Mutating a nanobody against an archaeal ribonuclease P protein

The target is ribonuclease P protein component 4 from a Candidatus Woesearchaeota archaeon, or possibly one domain of it: MPKTYNKKPIQQQKIAEKRIKFLFQHAKEMFREDSRISDKYINMARRIAMKYKIRIPSSLKKRFCKNCHKYLVPGVNCRVRIHKHRLIYYCFGCKHYMRHPVK

The starting nanobody, numbered sequentially along its chain, is: QVQLVETGGGLVQPGGSLRLSCTASGFTFKDYDMTWYRQAPGKQRELVAVILVDVPGGNYTDSVRGRFTISRDNTKNMVYLQMNSLKPEDTAVYYCNVFNSDSWGQGTQVTVSS

Predicted structure:
């Protein structure tokens, strides 16, 4: 029977945060060779973030589609525009709009 | 502490050019999307341009597209805004910032008038 955790230690969260950052870097590096591998790295990072209750930083949240979870490269598989004080990403794969309001 | 210092503003005639600079400190500059905003008297601050991490080129609001160019130098922690073909409606205080940061510099005044 596997152990059940009520709360993750802070050290495990710090390690997980570092792994998430590396996975995003690997997703970036692999995109031109095989974008499906980039998508797999994003899904790994998302699973780690959910497991350890880590909020993915805003700078990294813009690097994947919130709907279909593909790794996003503006000008290749998504479009970025400024409209009415918002930064708007449009994913070509699933046709989802991601709106980032400006404070 | 995020710190932002804008320079390069001034008085210029319509059709003129200015180059704004922003020196950033207090964070790992190369990891963040950077923005330029402007605020005209009596108006809300508006987003003008965004430069994304590791993406060539900039993104612009419609009113400045084709006239303004955002760029960055990660070795100097600087963001630039080249403003060409300036119009009186570009008159504002210009601010740079990290996207969605609450830290603001004093800005730099740009005045376009004959």
């Amino acid at each position: 029977m596997p152990k059940t955790y009520n709360k993750k230690p802070i050290q495990q969260q710090k390690i997980a945060e570092k792994r998430i950052k590396f996975l995003f870097q690997h997703a970036k590096e692999m995109f031109r060779e095989d974008s499906r591998i980039s998508d797999k790295y994003i899904n790994m990072a998302r699973r780690i973030a959910m497991k350890y209750k880590i909020r993915i930083p805003s700078s990294l949240k813009k690097r994947f589609c919130k709907n279909c979870h593909k790794y996003l490269v503006p000008g290749v598989n998504c479009r970025v525009r400024i409209h009415k004080h918002r930064l708007i990403y449009y994913c070509f794969g699933c046709k989802h709009y991601m709106r980032h309001p400006v404070k | 502490q995020v710190q932002l210092v804008e320079t390069g503003g001034g008085l210029v005639q319509p059709g003129g050019s200015l180059r704004l600079s922003c020196t950033a400190s207090g964070f790992t500059f190369k990891d963040y999307d950077m923005t330029w905003y402007r605020q005209a008297p009596g108006k809300q601050r508006e987003l003008v341009a965004v430069i994304l991490v590791d993406v060539p080129g900039g993104n612009y609001t419609d009113s400045v597209r084709g006239r303004f160019t955002i760029s960055r130098d990660n070795t100097k922690n600087m963001v630039y805004l080249q403003m060409n073909s300036l119009k009186p409606e570009d008159t504002a205080v210009y601010y740079c910032n990290v996207f969605n940061s609450d830290s603001w510099g004093q800005g730099t005044q740009v005045t376009v008038s004959s």

The site on the target combines strand residues, including V80, I82, L87 and H100, with loop residues such as P74, V102 and K103 and the basic helix residues K28, K62 and R63. All structures and binding outcomes described here come from computation, and none is an experimental measurement.

In the starting complex, the binder's CDR1 forms salt bridges from D31 to target K21 and from D33 to target K62. In CDR2, D54 pairs with target K28 and R63, V55 rests on target P74, and V50, L52 and N59 cover the strands. CDR3 contributes F99 and N100 near the target's C-terminus, while framework Y37 and L47 lie against target V102. Each step mutates the baseline, meaning the best design so far, and is judged against it.

The first step, N100D in CDR3, is predicted to bind worse. The asparagine hydrogen-bonds to the backbone of target P101 and K103, whereas the aspartate bonds to target S58 instead. Elsewhere, binder D54 loses target R63 and binder N59 loses target I82. Aspartate cannot donate a hydrogen bond as an amide can, which may explain its change of partner.

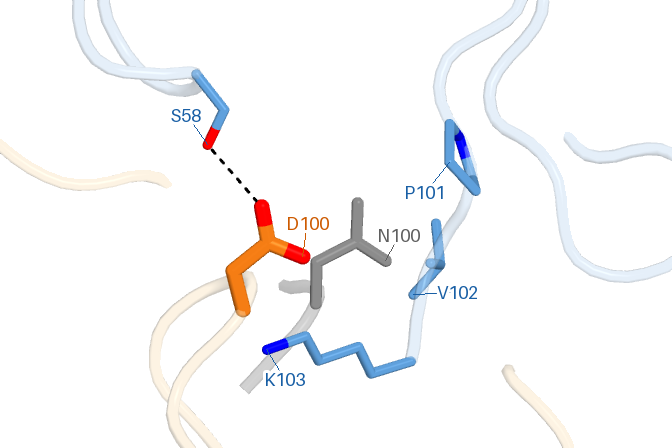
N100D beside target S58, P101, V102 and K103, with the old side chain gray, the new one orange and the target's residues blue. The close-ups each come from a single predicted structure, whose polar contacts are dashed; the text follows the consensus of the predictions, so the two can differ.

With L52V in CDR2, computed binding goes down sharply. The leucine lies against target V80, but the valine variant cannot be placed reliably on the target. A shorter side chain that branches closer to the backbone may fail to reach this hydrophobic surface.

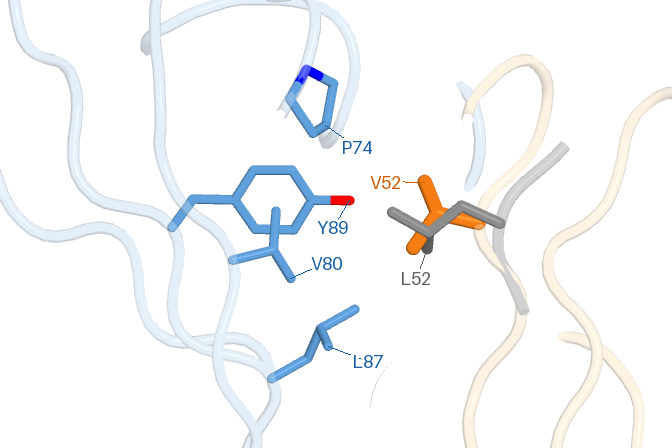
L52V with target P74, V80, L87 and Y89.

F99N in CDR3 lowers computed binding. The phenyl ring sits against target L87, H100 and V102, and the asparagine trades that packing for a hydrogen bond to the backbone of target K103. The polar bond appears to be poor compensation for uncovering a largely nonpolar patch.

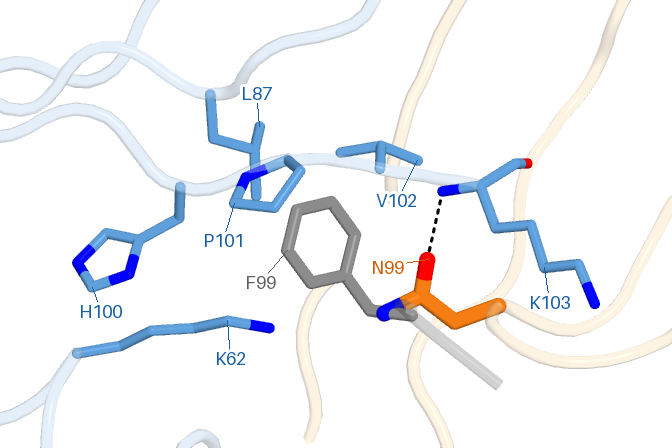
F99N among target K62, L87, H100, P101, V102 and K103.

The CDR1 mutation D33E is predicted to bind worse. Aspartate both lies along target K62 and forms a salt bridge with it, while with glutamate the complex becomes uncertain. Since the charge is unchanged, the extra methylene probably puts the carboxylate in a less suitable place.

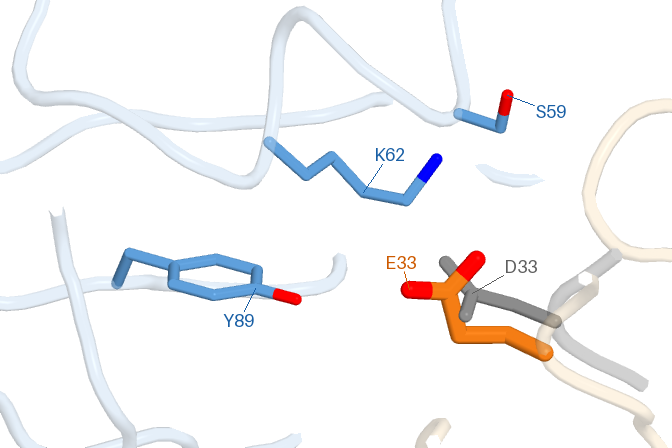
D33E near target S59, K62 and Y89.

N59S in CDR2 leaves computed binding about the same. The asparagine touches target V80 and I82. Serine stays on V80 and adds a hydrogen bond to its backbone, while binder T61 takes over the contact with I82. These gains may offset the loss of contacts from binder D54 to target R63 and from binder F99 to target H100. The mutation is not kept.

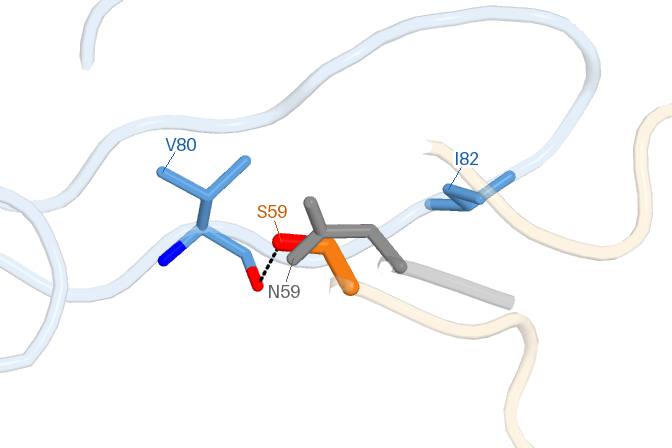
N59S beside target V80 and I82.

N100R is predicted to bind about as well as the baseline and is also set aside. The arginine gives up the backbone hydrogen bonds and only grazes target S58, P101, V102 and K103. Those bonds therefore seem dispensable, and their loss alone does not account for the result with aspartate.

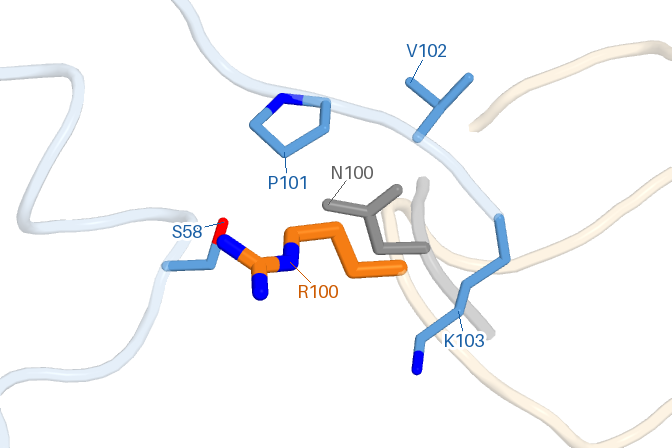
N100R with target S58, P101, V102 and K103.

For D33Y, the prediction is much worse binding. The salt bridge to target K62 is no longer possible, and no dependable binding arrangement emerges. Tyrosine removes the charge and adds bulk at once, and either could be responsible.

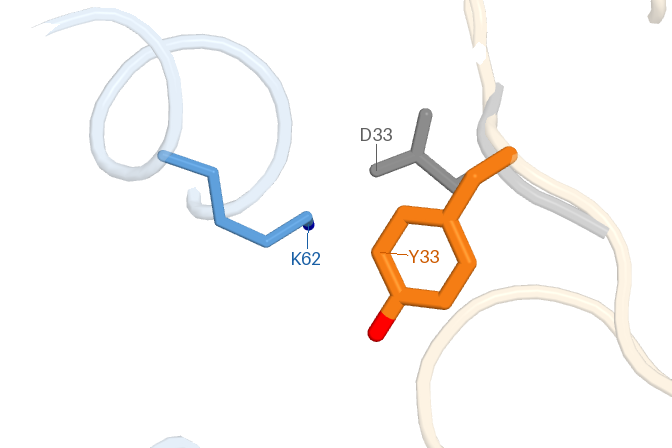
D33Y next to target K62, with the variant laid onto the earlier design's pose.

Computed binding goes down with N59R. The nanobody adopts a different pose, in which the arginine lies against target E33, D34 and I37 instead of V80 and I82. It forms a salt bridge with D34 but also comes close to the like charge of target R36. A long cationic side chain may fit poorly on the original hydrophobic strand, where the small serine is tolerated.

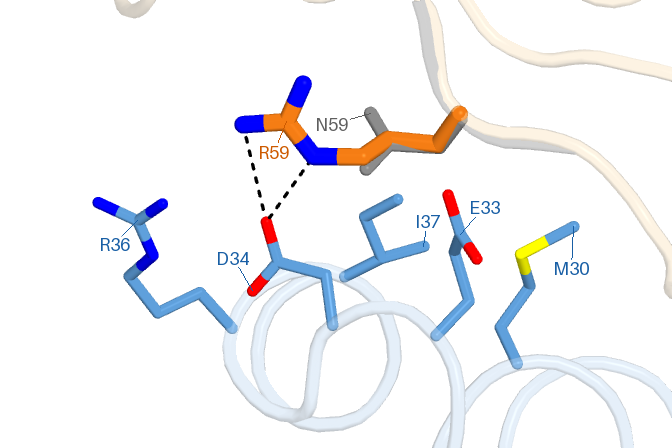
N59R near target M30, E33, D34, R36 and I37, with the old binder laid onto the new pose.

V50M in CDR2 is predicted to bind far worse. Valine nestles against target I82 and L87, whereas the methionine variant has no well-defined position on the target. Both residues are hydrophobic, so the likely difficulty is fitting a longer chain into this space.

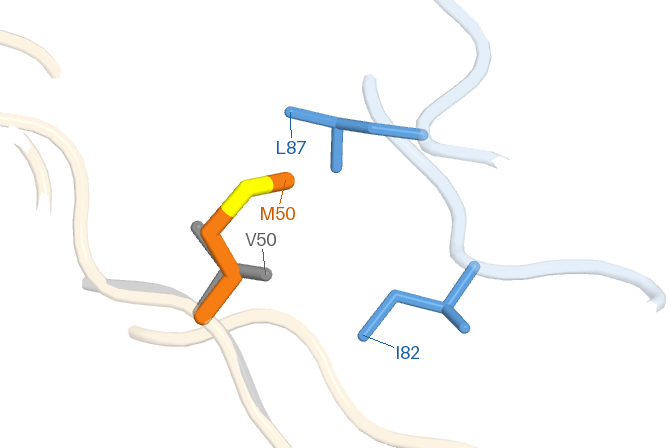
V50M beside target I82 and L87, with the variant laid onto the earlier design's pose.

D33W brings a large fall in computed binding. As with tyrosine, an uncharged ring replaces the partner of target K62 and the pose becomes unreliable. Together with glutamate, these results suggest that the position needs both a negative charge and a short side chain.

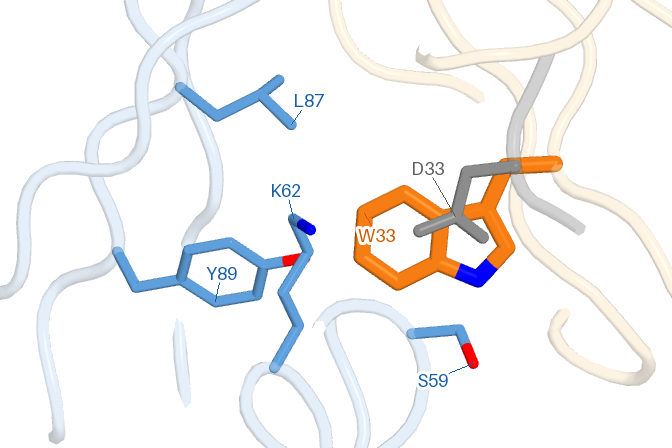
D33W among target S59, K62, L87 and Y89.

With F99M, computed binding is essentially unchanged, and the baseline stands. Methionine retains the packing on target L87 and V102, though not on H100. Binder Y37 also loses target V102, and binder D54 loses target R63. Set beside F99N, this suggests that a sizeable hydrophobic side chain matters more here than an aromatic ring.

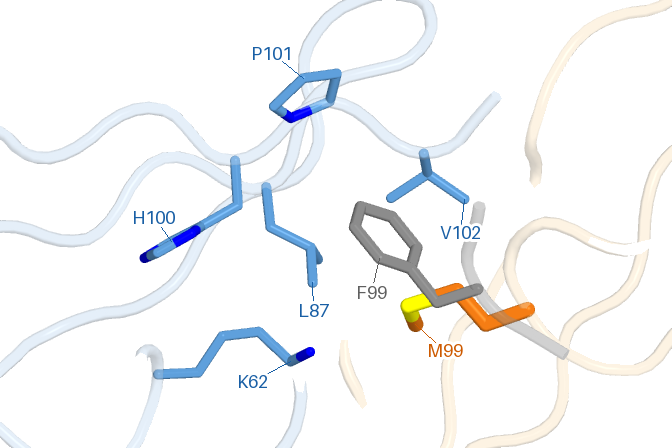
F99M with target K62, L87, H100, P101 and V102.

V50T is predicted to bind much worse. The valine's contacts with target I82 and L87 give way to a complex that cannot be modelled with confidence. Threonine has nearly the same shape but swaps a methyl for a hydroxyl, which is probably costly to bury. Position 50 thus appears sensitive to polarity as well as size.

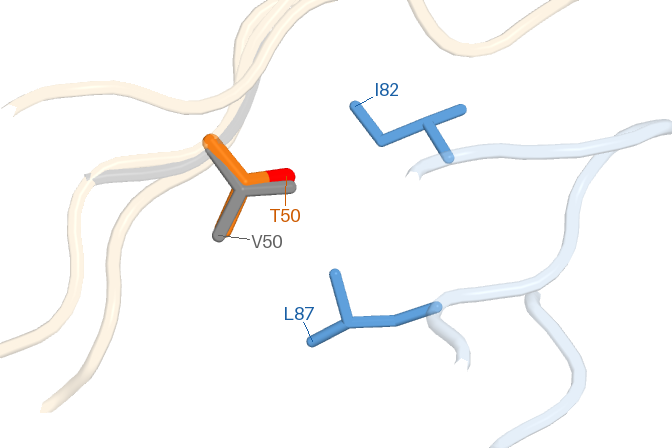
V50T beside target I82 and L87, with the variant laid onto the earlier design's pose.

Computed binding drops steeply with V53L in CDR2. The valine only brushes target R63, yet the leucine variant finds no reliable pose. So light a contact does not explain the result, although an effect on the shape of the loop is possible.

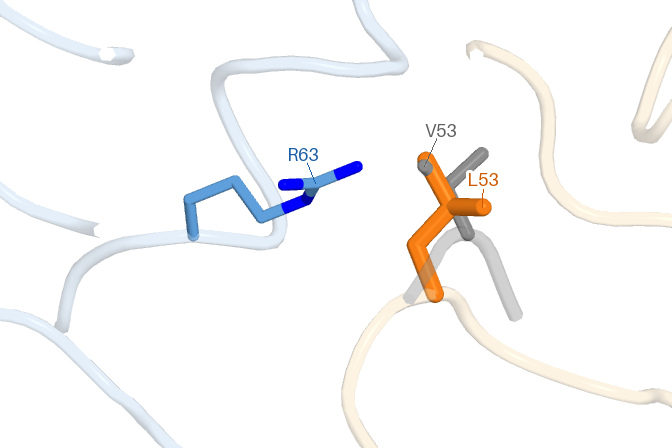
V53L near target R63.

L52Y is predicted to bind far worse. Replacing the leucine on target V80 with a larger, partly polar ring leaves the nanobody's placement uncertain. Since the smaller valine also fares badly, the position seems to call for something close to leucine's size and shape.

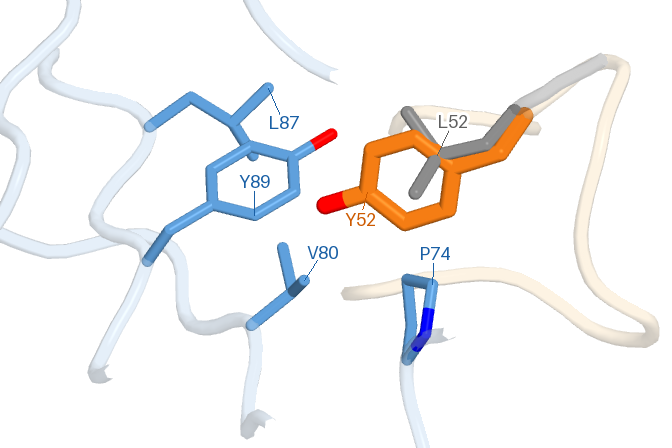
L52Y with target P74, V80, L87 and Y89, the variant laid onto the earlier design's pose.

S101G in CDR3 raises computed binding and becomes the baseline. Neither serine nor glycine touches the target consistently, but the neighbouring binder N100 now packs against target V102, while binder D54 loses its salt bridge to target R63. The benefit is presumably indirect, with glycine's backbone freedom letting the loop settle closer to the target's C-terminus.

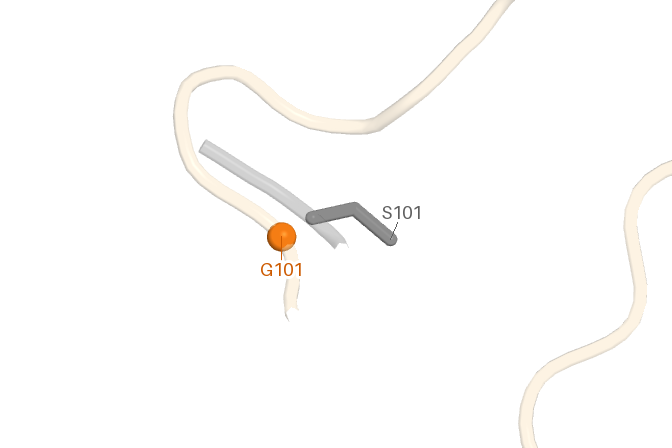
S101G, with no target residue close enough to be drawn.

V50M, now made on the baseline carrying S101G, is again predicted to bind far worse. The valine's packing on target I82 and L87 is once more replaced by an uncertain complex, so the change in CDR3 does not appear to make room for methionine.

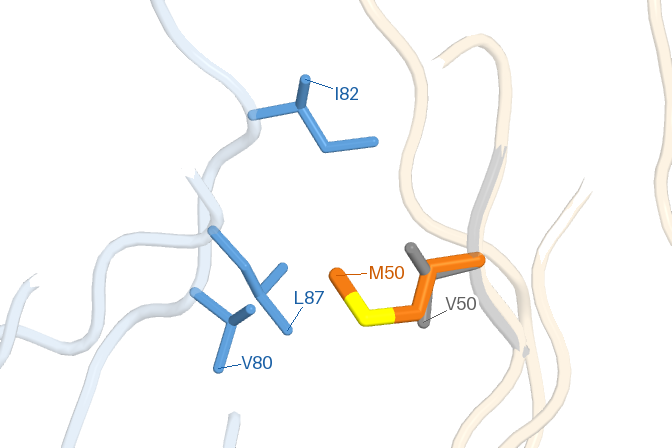
V50M near target V80, I82 and L87, with the variant laid onto the earlier design's pose.

With D54V in CDR2, computed binding goes up, and the mutation joins S101G in the baseline. The aspartate lies against target K28 and forms a salt bridge with it, whereas valine packs against target R63 and P74. Binder V53 also comes to rest on R63, and binder D31 gains a backbone hydrogen bond to that residue. An exposed salt bridge competes with water, and here it seems to be worth less than close packing against the proline ring and the arginine side chain.

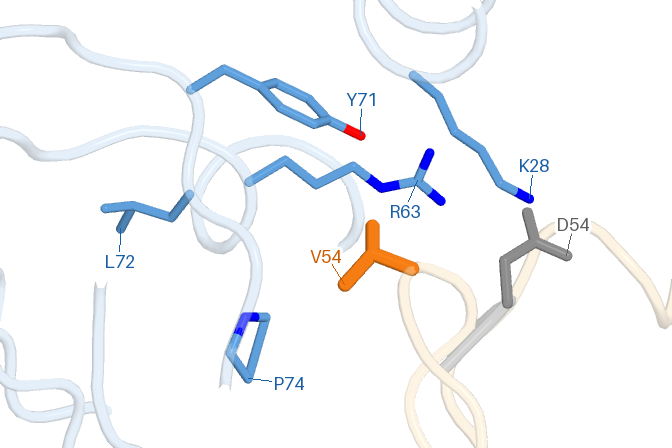
D54V among target K28, R63, Y71, L72 and P74.

D102P in CDR3 is predicted to bind better and is carried forward. The aspartate forms a salt bridge with target K103, while proline makes no lasting contact with the target. Binder D33 also stops packing along target K62, though their salt bridge remains. The contacts do not explain the gain, but proline may restrict the loop to a favourable shape.

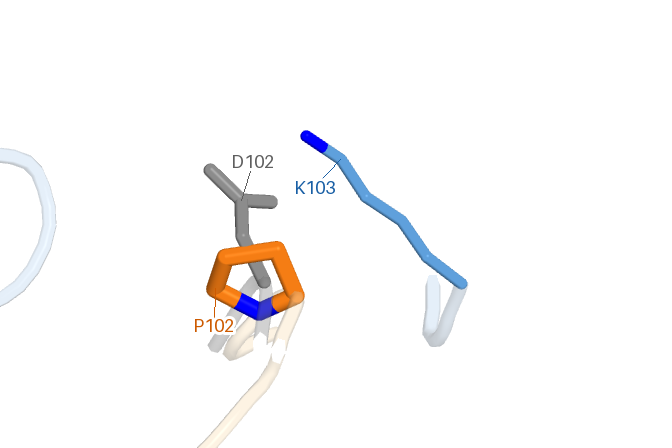
D102P beside target K103.

The best design overall is D54V + S101G + D102P, which has a confidently modelled interface and is predicted to bind far better than the starting nanobody: QVQLVETGGGLVQPGGSLRLSCTASGFTFKDYDMTWYRQAPGKQRELVAVILVVVPGGNYTDSVRGRFTISRDNTKNMVYLQMNSLKPEDTAVYYCNVFNGPSWGQGTQVTVSS

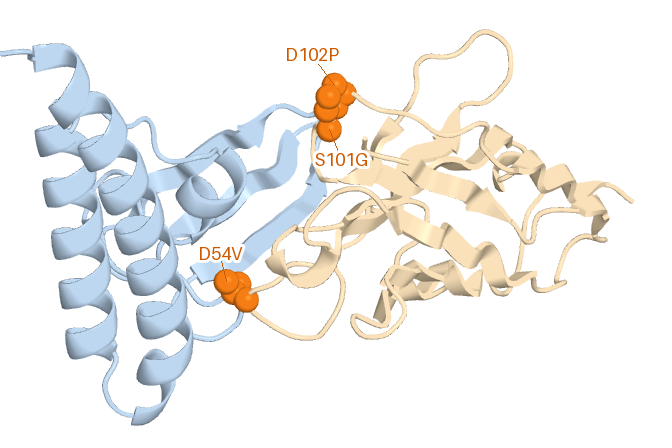
The whole final complex, with the target pale blue, the binder pale orange and the side chains that differ from the start as orange spheres.

For this target, the predictions favor a closely fitted hydrophobic centre. Binder V50 on target I82 and binder L52 on target V80 are best left alone, since every substitution tried at either position greatly lowers computed binding. Binder position 99 needs a large nonpolar residue, phenylalanine or methionine, over target L87 and V102, a region also flanked by the untested framework residues Y37 and L47. The charged contact to preserve is the short aspartate at binder position 33, paired with target K62.

Around that centre, the predictions favor valine at binder position 54 against target R63 and P74, valine over leucine at 53, and a small polar residue at 59. In the binder's CDR3, they favor asparagine or arginine at 100, followed by glycine and proline, which probably act through the loop's shape. The choices to avoid in the binder are added length or polarity at 50, a shorter or bulkier residue at 52, anything larger at 33, arginine at 59, a small polar residue at 99 and aspartate at 100. Although the site is rich in basic residues, it does not need an acid opposite each one: computed binding improves when the aspartates at binder positions 54 and 102 give way to valine and proline.